Scientist: How does a nanobody cover a patch where hydrophobic side chains sit among charged ones? That is the problem posed by this helical site on an Apea-like HEPN domain-containing protein from Enterobacterales.

The target sequence is: MARVHAIKRSGLHIDIDYVVHKKIALDRAVILRYSTKNPDYHADFVGLSEPEIEREKDLILKENDTTHCLLLLTAIEAIFRLDADQKYCNKKRDPLSRKIKEIYDKTKGEKIKLDDDLINTRMNEDDARLKKDYNDLKTCFKFRHWLAHGRYWHPKRIKNFYFDSILIVIDSILNSTKYNFEV

The starting nanobody is: QVQLQESGGGLVQAGGSLRLSCAASERTSRILSMGWFRQGPGKEREFAAAISTFGSITYYADSVKGRFTISRDNDKNTVYLQMNSLKPDDTAVYYCAASKLLDPINLLEEENVDYWGQGTQVTVSS

Colleague: Every structure and outcome here is computed, so gains and losses reflect predictions and not measured affinities. Numbering is sequential along each chain, with no antibody scheme, and all mutations are in the binder.

Scientist: What about Ser29Arg with Phe54Leu? Ser29 in CDR1 has no stable contact, while Phe54 in CDR2 rests against target Val20, Leu167 and Asp171.

Colleague: Predicted affinity decreases sharply from the starting design, and no reliable binding pose emerges. Leucine may cover that surface less well, but either mutation could be responsible.

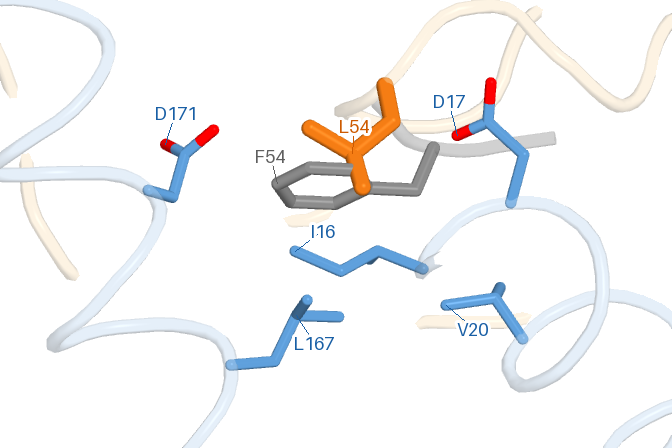
Phe54Leu beside target Val20, Leu167 and Asp171, with the old side chain gray, the new one orange and target residues blue. Only one of the repeated predictions is pictured each time, with dashes for its possible hydrogen bonds; the text goes by what most predictions agree on, which may be fewer bonds.

Scientist: And Ser29Ile, Ile31Val and Asp103Gly? Only Asp103, in CDR3, has steady contacts, touching target Ile24 and forming a salt bridge with Arg28.

Colleague: The predicted loss is large, and the placement is uncertain. Glycine cannot make that salt bridge, a plausible cause that this design does not isolate.

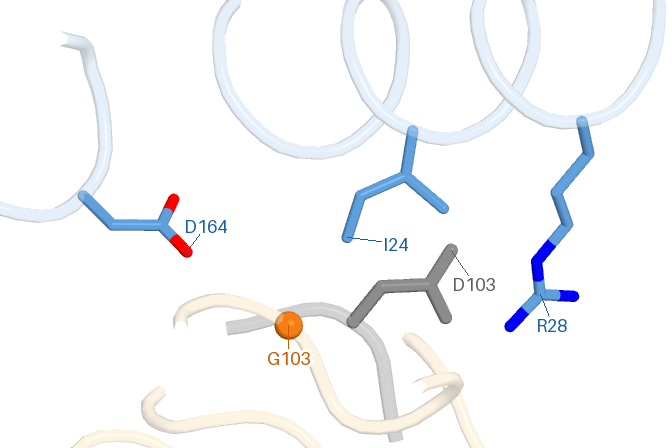
Asp103Gly, overlaid on the parent pose, near target Ile24 and Arg28.

Scientist: Suppose Phe54Tyr and Asp103Ile alter those same contacts, alongside Leu101Arg. Leu101 only grazes target Asp164.

Colleague: Predicted binding is much weaker, with no dependable pose. Target Arg28 again loses its acidic partner, though the other mutations may contribute.

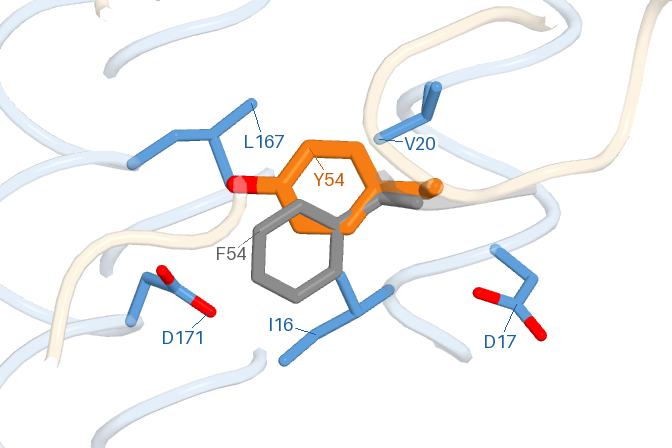
Phe54Tyr, overlaid on the parent pose, near target Val20, Leu167 and Asp171.

Scientist: How about Lys100Asp with Leu102Ile in CDR3? Lys100 brushes target Asp164 and Ile168. Leu102 nestles against target Val20, Ile24, Phe163 and Leu167, and its backbone hydrogen-bonds to Asp164.

Colleague: The predicted effect is strongly negative, leaving the pose unresolved. The new aspartate might repel target Asp164, or isoleucine's branch near the backbone might spoil the fit.

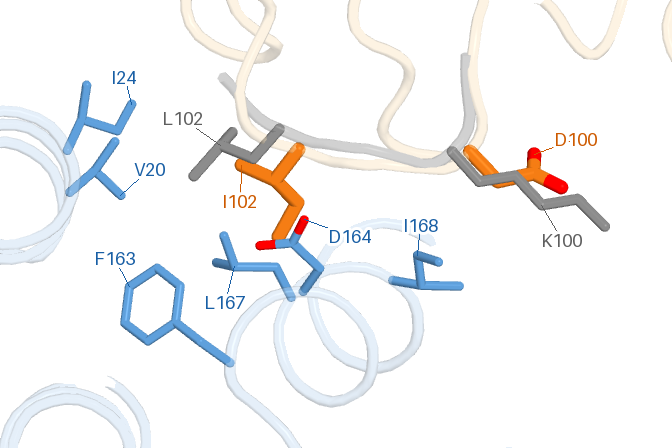
Leu102Ile and Lys100Asp, overlaid on the parent pose, near target Phe163, Asp164 and Ile168.

Scientist: What of Phe54Arg, Gly55Leu and Leu108Ser? Phe54 lies against target Val20, Leu167 and Asp171, and Gly55's backbone hydrogen-bonds to target Asp17 and His21. Leu108 has no steady partner.

Colleague: Predicted affinity increases, and this becomes the parent sequence, on which further mutations are made and judged. Arg54 forms salt bridges with target Asp17 and Asp171 and touches Ile16 and Leu167. Leu55 covers target Asp17, Val20 and His21, while Ser108 makes no stable contact. Pairing the acids while keeping Val20 covered probably helps, though no single mutation can take the credit.

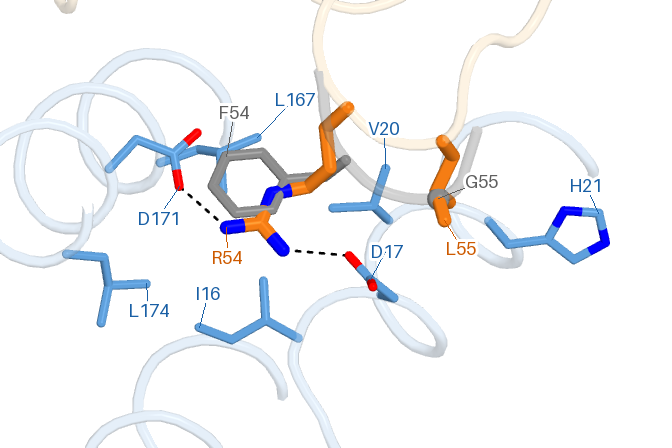
Phe54Arg and Gly55Leu beside target Asp17, Val20, His21 and Asp171.

Scientist: And Tyr59Glu, Lys100Tyr and Leu102Phe? Tyr59 skims target Arg28, Lys100 now leans on target Ile168, and Leu102 occupies the hydrophobic patch.

Colleague: They bring a large predicted loss and no trustworthy pose. The aromatic rings may crowd the interface.

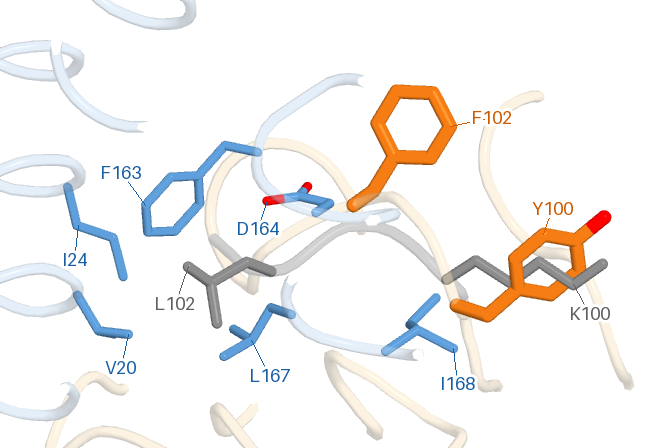
Leu102Phe and Lys100Tyr, overlaid on the parent pose, near target Ile24, Phe163 and Ile168.

Scientist: What happens with Ile31Thr and Ser56Gly? Neither binder residue touches the target consistently.

Colleague: The predicted effect is positive, so both enter the parent sequence. Neither gains a stable contact, and Arg54 loses its contact with target Leu167. The contacts do not explain the gain.

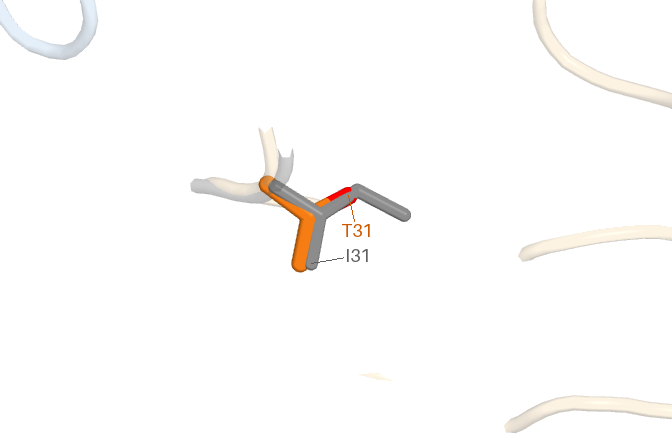
Ile31Thr, with no target residue close enough to draw.

Scientist: How about Asn106Tyr and Glu109Asp, at CDR3 positions also lacking steady contacts?

Colleague: Predicted affinity is essentially unchanged, and the parent sequence stays. Tyr106 reaches the target's Ile31 and Phe161, while Asp109 finds no partner. Added contact need not mean stronger predicted binding.

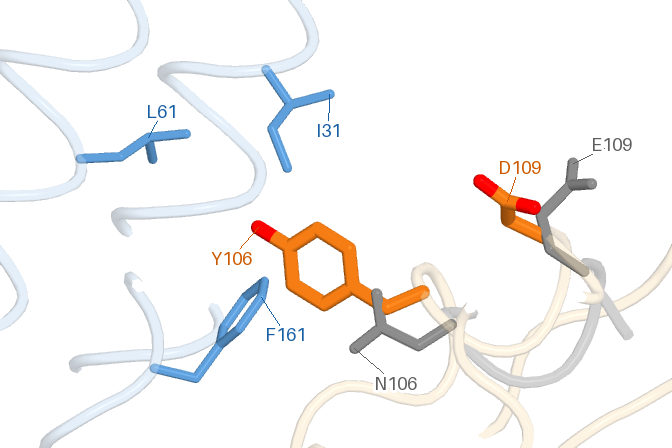
Asn106Tyr and Glu109Asp with target Ile31, Leu61 and Phe161.

Scientist: Consider Ile57Leu, Lys100His and Leu101Asn. Ile57 lightly touches target His21, Ile24 and Arg28, Lys100 meets target Ile168, and Leu101 grazes target Asp164.

Colleague: Predicted binding is weaker. Leu57 settles against target Ile24, while His100 and Asn101 keep their predecessors' contacts, so the cause is unclear.

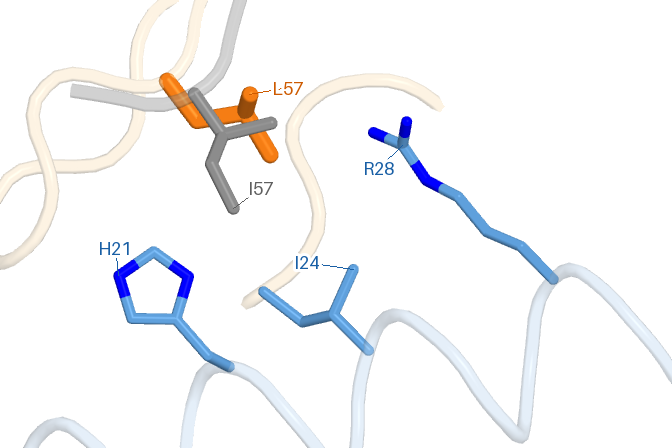
Ile57Leu beside target His21, Ile24 and Arg28.

Scientist: What if Thr53Arg accompanies Asn106Tyr and Glu109Asp? None of the original residues has a stable contact.

Colleague: Predicted affinity decreases greatly. The binder shifts, with Arg53 touching target Ile168 and hydrogen-bonding to the backbone of Asp164. Binder Leu32 loses target Asp164 and Leu167, and binder Arg30 loses its salt bridge to target Asp133. The other two mutations are neutral as a pair, so Arg53 probably drives the disruption in this background.

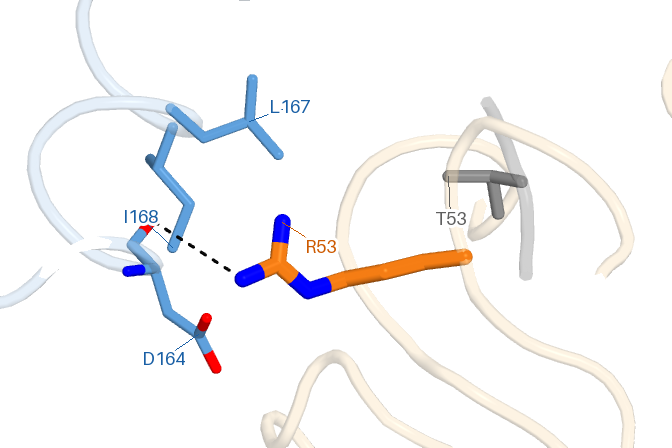
Thr53Arg beside target Asp164, Leu167 and Ile168.

Scientist: And Thr53Arg with Ser52Leu? Ser52 likewise lacks a steady partner.

Colleague: This gives a predicted gain and becomes the parent sequence. Leu52 brushes target Val20 and Ile24, binder Ile105 gains contact with target Arg28, and Arg53 has no stable contact. Leu52 may help CDR2 accommodate the arginine without moving the binder.

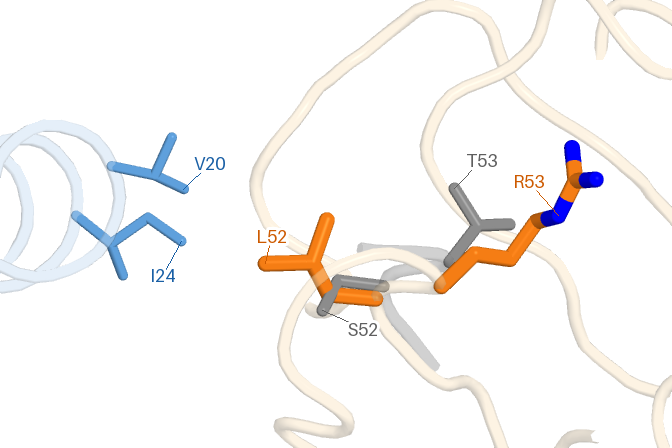
Ser52Leu and Thr53Arg with target Val20 and Ile24.

Scientist: What about Leu32Glu with Arg54Asn? Leu32 in CDR1 lies against target Asp164, Leu167 and Ile168. Arg54 touches target Ile16 and bridges Asp17 and Asp171.

Colleague: The predicted effect is strongly negative. The pose moves, neither new residue holds a contact, and the salt bridges from binder Glu26 and Arg30 disappear. Glutamate probably suits this hydrophobic, acidic spot poorly, and asparagine lacks arginine's reach and charge.

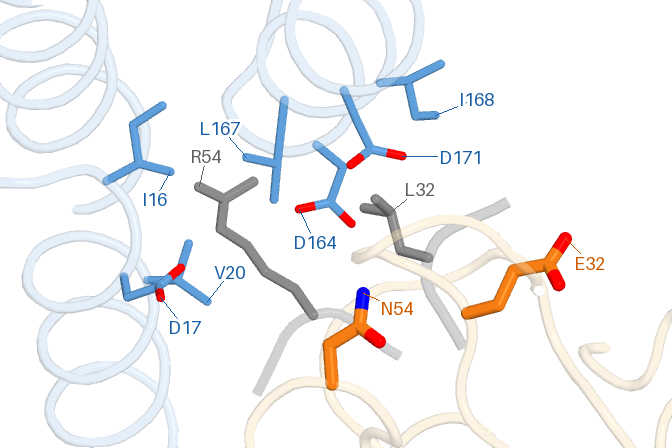
Arg54Asn and Leu32Glu with target Asp17, Asp164, Ile168 and Asp171.

Scientist: Suppose Leu32Glu comes instead with Leu101Ile, whose original leucine just reaches target Asp164.

Colleague: Predicted binding is far weaker, without a convincing pose. Arg54 is intact here, so suspicion of Glu32 grows, although Ile101 could contribute.

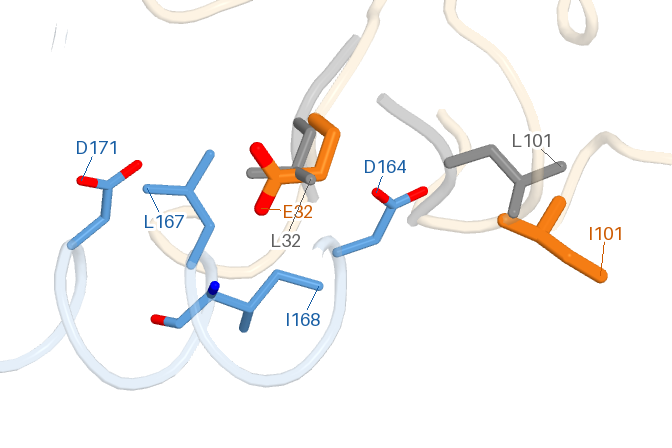
Leu32Glu and Leu101Ile, overlaid on the parent pose, near target Asp164, Leu167 and Ile168.

Scientist: How do Leu52Ser and Lys100Arg fare? Leu52 skims target Val20 and Ile24, and Lys100 rests on target Ile168.

Colleague: The predicted loss is large. Ser52 has no steady contact, and Arg100 only grazes target Ile168. The binder shifts, Arg53 pairs with target Asp171, and the CDR1 salt bridges break. This fits the idea that Arg53 needs Leu52 beside it, though Arg100 may also matter.

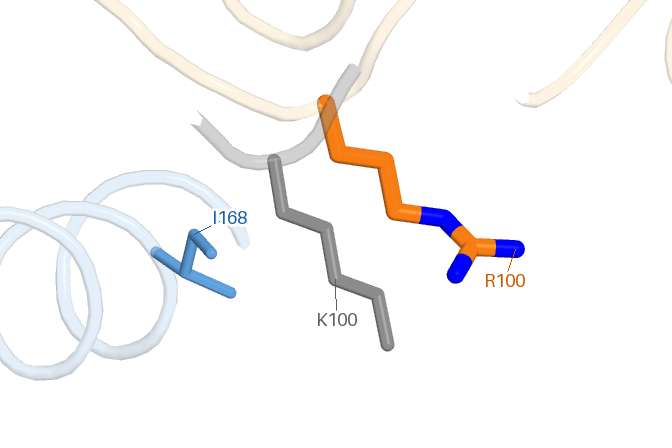
Lys100Arg beside target Ile168.

Scientist: And Leu32Phe with Arg54Asn, replacing the leucine against target Leu167 and Ile168 and the arginine between target Asp17 and Asp171?

Colleague: Predicted affinity decreases steeply, and no reliable placement emerges. Losing the salt bridges is a likely cause, and phenylalanine may also be too bulky.

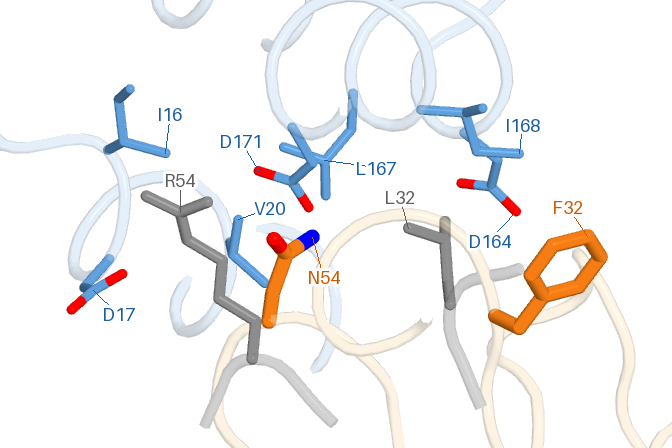
Arg54Asn and Leu32Phe, overlaid on the parent pose, near target Asp17, Leu167, Ile168 and Asp171.

Scientist: Which design is best overall?

Colleague: The one carrying Ile31Thr, Ser52Leu, Thr53Arg, Phe54Arg, Gly55Leu, Ser56Gly and Leu108Ser. Its predicted binding is far stronger than the starting design's, and its interface is modelled with confidence.

Its sequence is: QVQLQESGGGLVQAGGSLRLSCAASERTSRTLSMGWFRQGPGKEREFAAAILRRLGITYYADSVKGRFTISRDNDKNTVYLQMNSLKPDDTAVYYCAASKLLDPINLSEEENVDYWGQGTQVTVSS

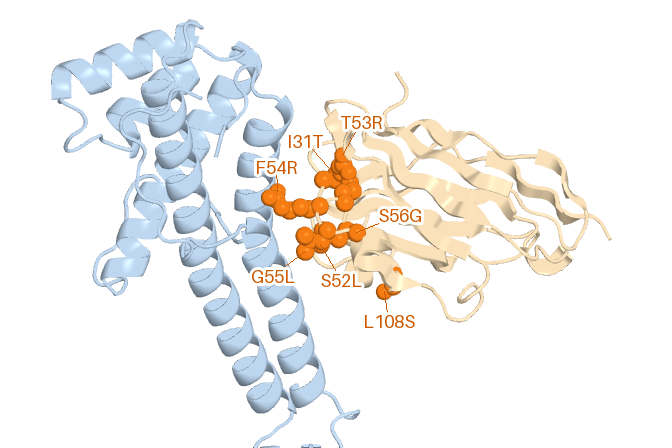
The final complex, with the target pale blue, the binder pale orange and side chains that differ from the start as orange spheres.

Scientist: So what does this target want from a binder?

Colleague: The predictions favor leucines over the hydrophobic center. Binder Leu32 covers target Leu167 and Ile168, and Leu55 covers target Val20 and His21. Binder Leu102 meets target Val20, Ile24 and Phe163, with its backbone hydrogen-bonded to Asp164.

Around that center they favor complementary charges: binder Arg54 with target Asp17 and Asp171, Asp103 with target Arg28, Glu26 with target Arg129, and Arg30 with target Asp133. They also favor keeping binder Lys100 against target Ile168.

They disfavor designs with an acid or aromatic ring at binder positions 32 or 100, a reshaped Leu102, lost charges at 54 or 103, or Arg53 without Leu52. Because the mutations come in groups, these preferences remain inferences.